Mutating a nanobody against 3-methyl-2-oxobutanoate hydroxymethyltransferase

Our target is Flavobacterium 3-methyl-2-oxobutanoate hydroxymethyltransferase: MKKSLFLLVSLFAISSSFSQENEVRKCIDDFFIAFHLKDTTQLKKMCHEEIIMCTVSTKNKGTKLKNDGFDVFLKSIASIPSNVIFLEKLLDYRIEIDGDLAHVWTPYEFFVNEKLSHQGVNSFTLIKEYDNLWKIVYIIDTRKMKSL

Our starting nanobody, numbered sequentially like the target, is: QVQLVESGGGSVQAGGSLRLSCAASGKLSDNYAVGWFRQAPGKEREGVAALVVDLQNTYYADSVKGRFTVSLDNAKNTVYLQMNSLKPEDTALYYCAADWDDDDDLLDPANYEYWGQGTQVTVSA

Structure prediction before any mutation:
Amino acid sequence: MKKSLFLLVSLFAISSSFSQENEVRKCIDDFFIAFHLKDTTQLKKMCHEEIIMCTVSTKNKGTKLKNDGFDVFLKSIASIPSNVIFLEKLLDYRIEIDGDLAHVWTPYEFFVNEKLSHQGVNSFTLIKEYDNLWKIVYIIDTRKMKSL
Amino acid sequence: QVQLVESGGGSVQAGGSLRLSCAASGKLSDNYAVGWFRQAPGKEREGVAALVVDLQNTYYADSVKGRFTVSLDNAKNTVYLQMNSLKPEDTALYYCAADWDDDDDLLDPANYEYWGQGTQVTVSA
């Protein structure tokens, strides 16, 4: 194989990998834009109809899985008064992609009216559907109280 | 160390209204939740309504949606339960409870460490 042809094939592979990561990252960023705007219509649109949303709870001296229900989450967002401003700040993105499957690990800090409320980690699972759009199919998170 | 004191219970005829108050000692932590619970004679304690202190988002049991409203007065460090259109089946001892919000079921009494002593609500037919 000529040196020039090998280099071109390697550049295409690298570019394709970065394109997929950028698409997945954009999906996560757009989710949080909708979240911060309290745009429950857009949040629902970005998620698969059968999304599973869970929390890892460490209260009561044991780890327990809580299935929160996506509709409960949407109703909770809708109940936040209009004068309450919140921000989930993502500290990192760890992205793994295998074809039409992606996983994203996002440590976060959560602020309400510019005051730190809590922190934790989000774990997202996404699939790429026939329309070539990434959809969130699973969210599980942790939460740690920042107060000392 | 959160101390909670309920007040505002009493007797009322069906269709009436009551407002319960839950006064907390000192300022509630911003990432705390406050829940209202009730226990009728011979029944398990059940969740009624809850509010997250900083986000002020709310949760309601299906049996009270549209009739009950939970709210917070930060200046008074007090959470209220406004109960409208009361029914005889709302008769119970009502408790407030508080704990930090671990993103768990806020209507499950097992998720709360701090409890008030309760206030009686009696709804006559």

All the structures and binding effects that follow are predicted by computation, not measured.

1. We begin with W100->Y and D102->T in CDR3. W100 rests against target K59, K144 and M145, while D102 hydrogen-bonds to target S57, T58 and K59. The predicted effect is negative, so we keep the starting design. The tyrosine reaches only target L148, and the threonine touches K59 without the hydrogen bonds. Either loss could loosen the loop.

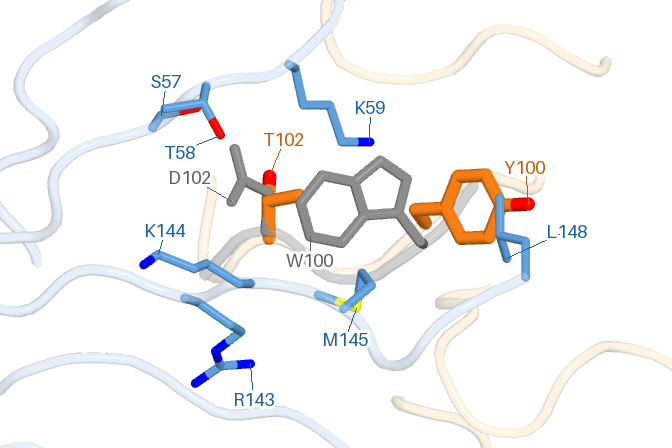
W100->Y and D102->T near target S57, K59, M145 and L148, with old side chains gray, new ones orange and target residues blue. Each close-up shows one of several predicted models, with close polar atoms joined by dashes; the discussion ignores those that don't recur across predictions.

2. Next, W100->Y comes with D101->S, which replaces an aspartate salt-bridged to target R143. This mutant is predicted to be deleterious. The tyrosine keeps target M145 and a backbone hydrogen bond to K59 but loses K144, and the salt bridge disappears. The smaller ring probably covers this surface less well.

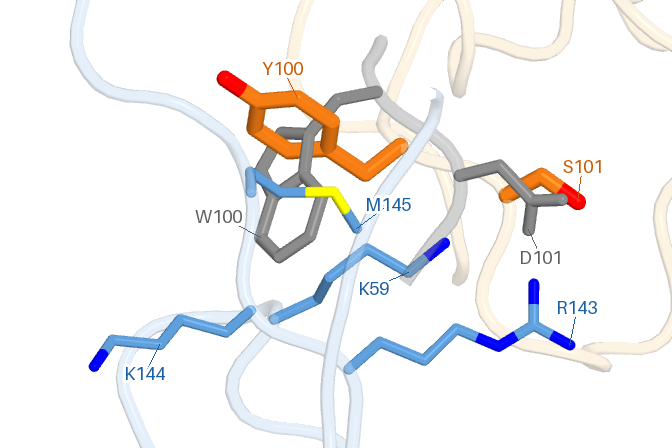
W100->Y and D101->S beside target K59, R143, K144 and M145.

3. Now take Y32->R, T58->R and D105->F. Y32 grazes target M145, binder T58 has a backbone hydrogen bond to target S79, and D105 pairs with target K66. The predicted effect is strongly negative. No reliable pose emerges, so we can only suspect that added positive charge suits this lysine-rich site poorly.

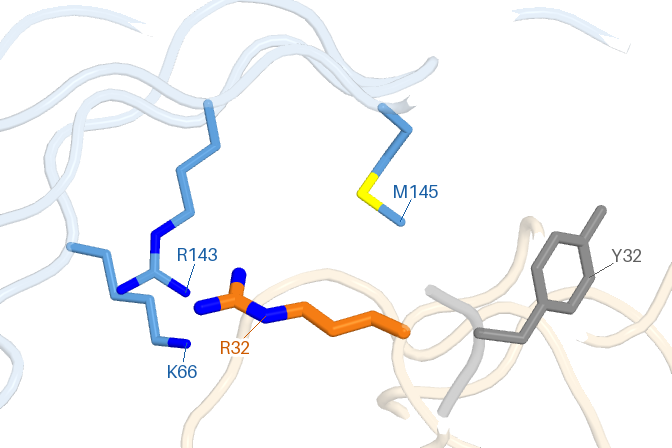
Y32->R with target K66, R143 and M145.

4. What about L55->F, D102->N and D105->S? L55 nestles against target F86, F110 and V112, while the aspartates hold target S57 to K59 and K66, respectively. The combination is predicted to be highly deleterious, and the nanobody cannot be placed with confidence. Phenylalanine may crowd the hydrophobic patch, though the lost charges could also matter.

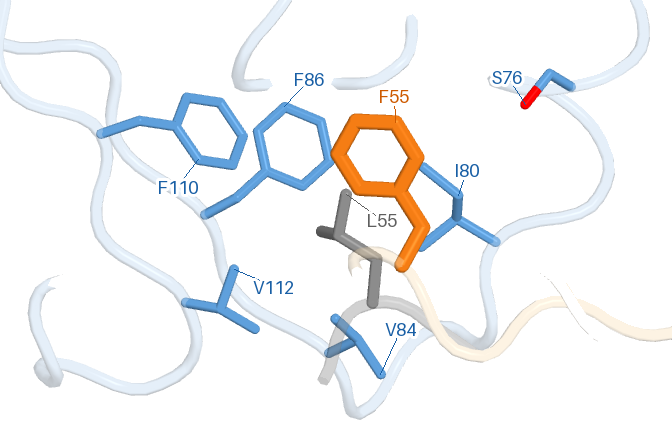
L55->F among target I80, F86, F110 and V112.

5. Here we combine D30->N, D101->S and D102->T. D30 forms a salt bridge with target K115, D101 with R143, and D102 bonds to the target's S57 to K59 stretch. The predicted effect is negative. N30 finds the backbone of target L116, but S101 and T102 hardly engage, and binder D103 loses its bond to target T55. CDR3 seems to give up polar contacts without replacing them.

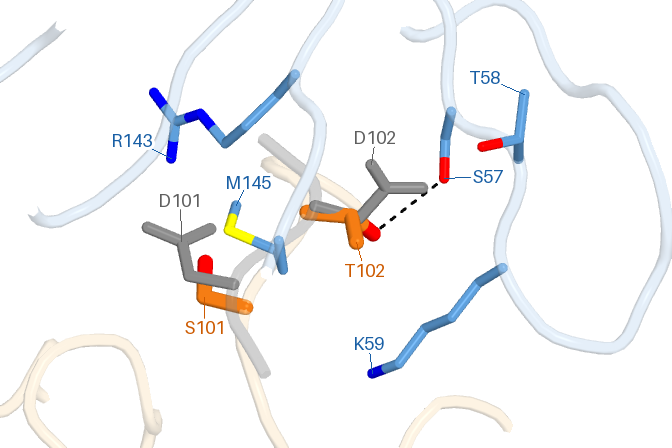
D101->S and D102->T near target S57, K59 and R143.

6. Consider D30->Y, N31->L and W100->R. D30 pairs with target K115, N31 bonds to the backbone of target S117, and W100 lies on target K59, K144 and M145. These mutations are predicted to be deleterious. The pose shifts, Y30 only brushes target L148, and neither L31 nor R100 finds a lasting partner. Both loops have probably lost footholds.

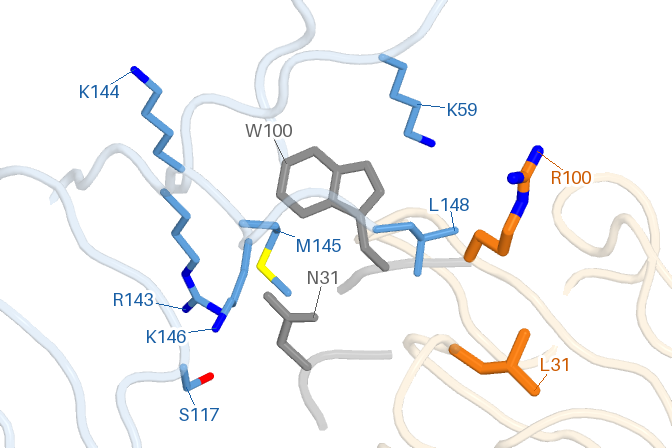
N31->L and W100->R with target K59, S117, K144 and M145.

7. This mutant carries D54->Y, D99->V and D108->N. D54 touches target V112 and bonds to S117, D99 pairs with target K59, and D108 has no stable contact. We get a strongly negative predicted effect. Without a trustworthy pose, contacts cannot explain it, although negative charge has again been removed.

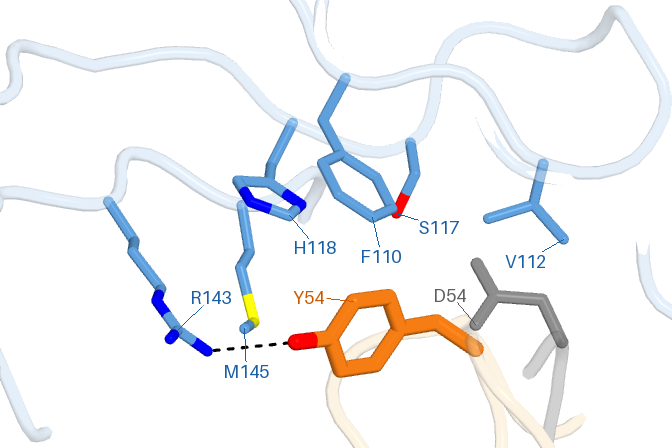
D54->Y near target F110, V112 and S117.

8. Now D30->N and D101->S return with N111->D. The aspartates pair with target K115 and R143, and N111 has a backbone hydrogen bond to target K59. The predicted effect is positive, making this the best design so far. D111 keeps that bond and adds a salt bridge to target K66, while N30 bonds to target L116 and S101 sits free. Mutant 5 shared the other two mutations, which points to the new charge, without isolating it.

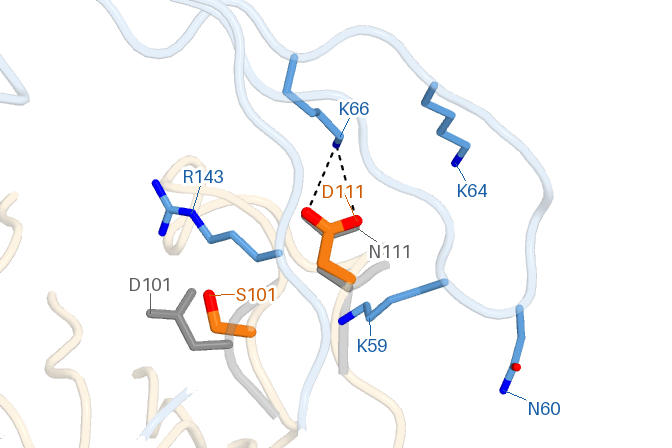
D101->S and N111->D with target K59, K64, K66 and R143.

9. On that background come Y59->S, D102->T and D103->Q. Y59 contacts target V72 and S76, D102 bonds to target S57 through K59, and D103 leans on target T55 and K66. This set is predicted to be beneficial, and we carry it forward. Binder S59 loses contact, T102 still bonds to target S57, and Q103 stays against K66. Binder D104 now reaches target V72. Threonine at 102 also appeared in mutants 1 and 5, so its value probably depends on its neighbors.

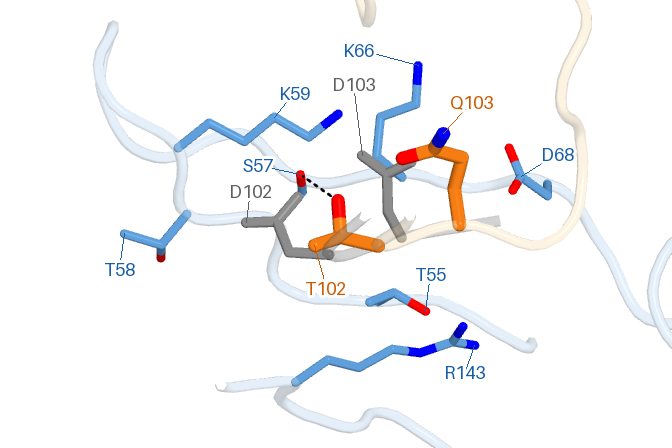
D102->T and D103->Q beside target T55, S57, K59 and K66.

10. Next are S29->G and A110->S, at residues that only skim target M145 and K64, respectively. The predicted effect is positive, and both join the best design so far. G29 has no regular partner, but S110 hydrogen-bonds to K64, and binder W100 gains target H118. The new hydroxyl is a plausible cause, though glycine could help by reshaping CDR1.

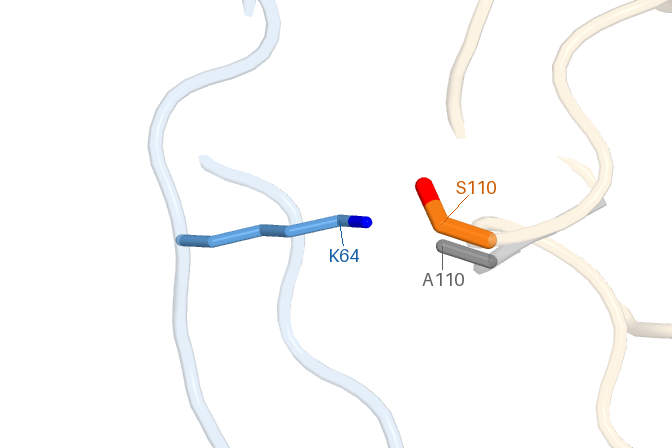
A110->S beside target K64.

11. We turn to T102->R and D108->E. T102 sits against target S57 and K59, and D108 now forms a salt bridge with target K66. The pair is predicted to be severely deleterious. R102 makes a backbone hydrogen bond to target R143 but brings like charges together, E108 loses the salt bridge, and binder W100 loses its bond to K59. Repulsion and longer side chains probably disturb the loop.

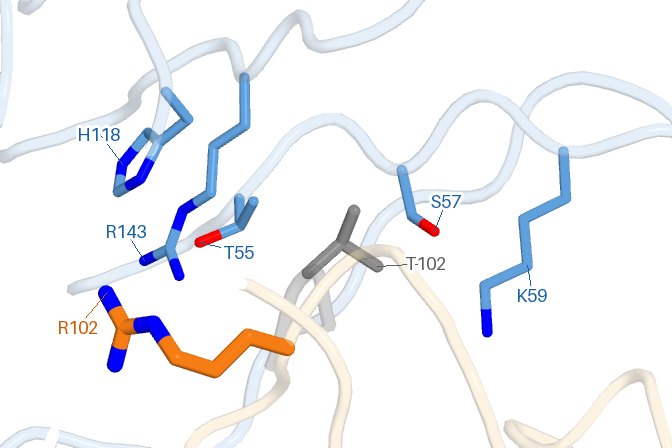
T102->R near target S57, K59 and R143.

12. What happens with N30->S and D105->N? N30 bonds to the backbone of target L116, while D105 rests on target D68 with a backbone hydrogen bond. The mutant is predicted to be about neutral, and we do not keep it. S30 bonds to target K115 instead, and N105 preserves the D68 contacts, suggesting that they need no charge at 105.

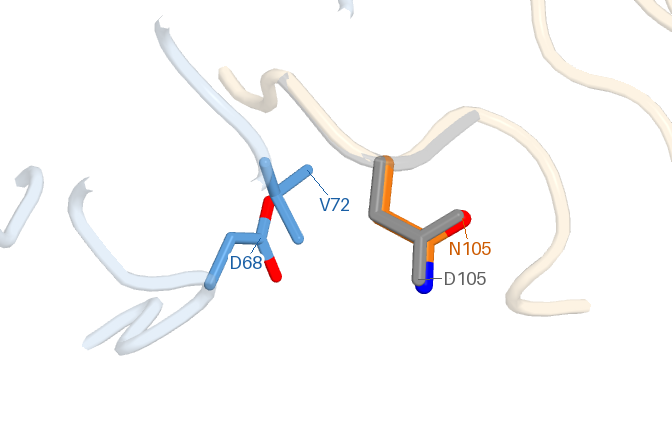
D105->N with target D68 and V72.

13. Then we have N30->Q and D54->A. N30 again starts from target L116, and D54 touches target V112 while bonding to S117. Here the predicted effect is negative. Q30 lies against target K115 and S117, and A54 retains V112, but neither makes a hydrogen bond. Since position 30 tolerated serine, the loss at 54 may matter more.

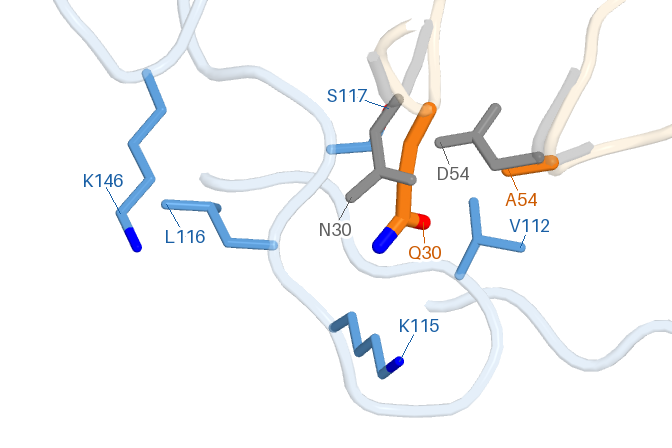
N30->Q and D54->A among target V112, K115, L116 and S117.

14. Take W100->R with the reversions T102->D and S110->A. W100 covers target H118, K144 and M145, T102 bonds to target S57, and S110 to target K64. Together they are predicted to be deleterious. R100 loses H118 and K144. D102 gains a salt bridge to target K59 as binder D99 loses its own, and the bonds to K64 disappear. Those losses apparently outweigh the gain.

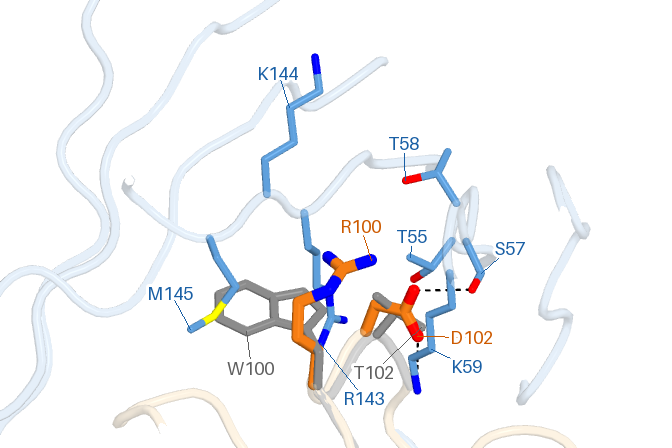
W100->R and T102->D near target S57, K59, R143 and M145.

15. Now consider S101->R and D104->E. S101 lightly brushes target R143, while D104 pairs with R143 and touches target D68, V72 and F73. The predicted effect is negative. E104 keeps the salt bridge and trades V72 for a bond to target S76, whereas R101 puts positive charge beside R143. That repulsion is the likelier cause.

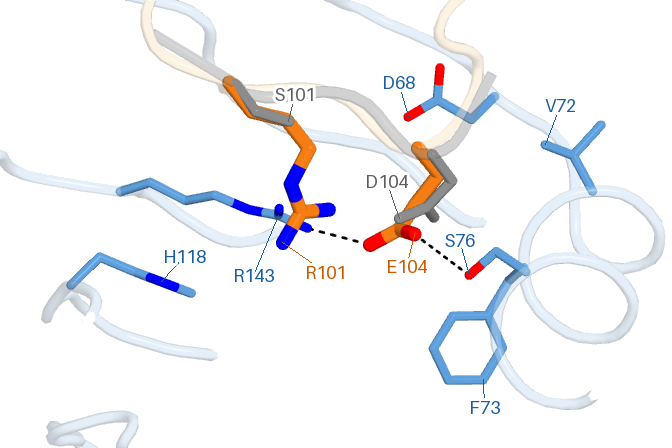
S101->R and D104->E with target D68, F73, S76 and R143.

The best design overall is mutant 10, predicted to be far better than the start. It carries S29->G, D30->N, Y59->S, D101->S, D102->T, D103->Q, A110->S and N111->D.

Its sequence is: QVQLVESGGGSVQAGGSLRLSCAASGKLGNNYAVGWFRQAPGKEREGVAALVVDLQNTSYADSVKGRFTVSLDNAKNTVYLQMNSLKPEDTALYYCAADWSTQDDLLDPSDYEYWGQGTQVTVSA

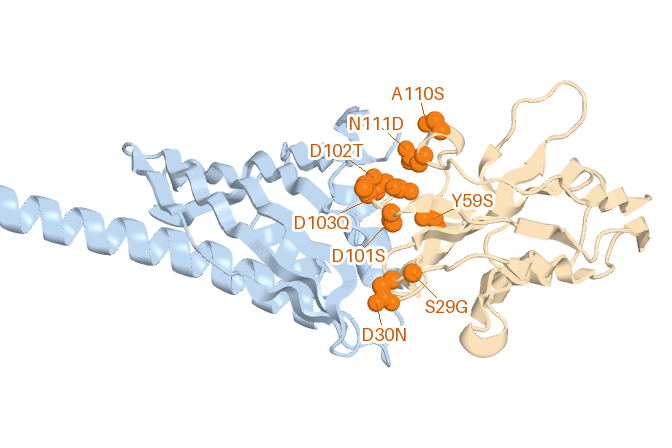
The final complex, with the target pale blue, the binder pale orange and side chains that differ from the start as orange spheres.

So what does this target want? Mutations always came in groups, so individual roles are inferences. The predictions favor an acidic CDR3 with well-placed charges: binder D99 facing target K59, D104 facing R143, D108 facing K66, and D111 facing K64 and K66. They also favor small hydroxyl side chains at binder 110 and, in the final setting, 102, bonding to target K64 and S57, respectively.

For packing, they favor tryptophan at binder 100, over target H118, K144 and M145, and leucine at binder 55, against target I80, F86, F110 and V112. Next door, binder D54 supplies a hydrogen bond to target S117. Binder positions 30 and 105 appear to accept other small polar residues. The predictions argue against replacing W100, enlarging binder 54 or 55, and adding arginine to the binding loops, particularly at 101 or 102 beside target R143.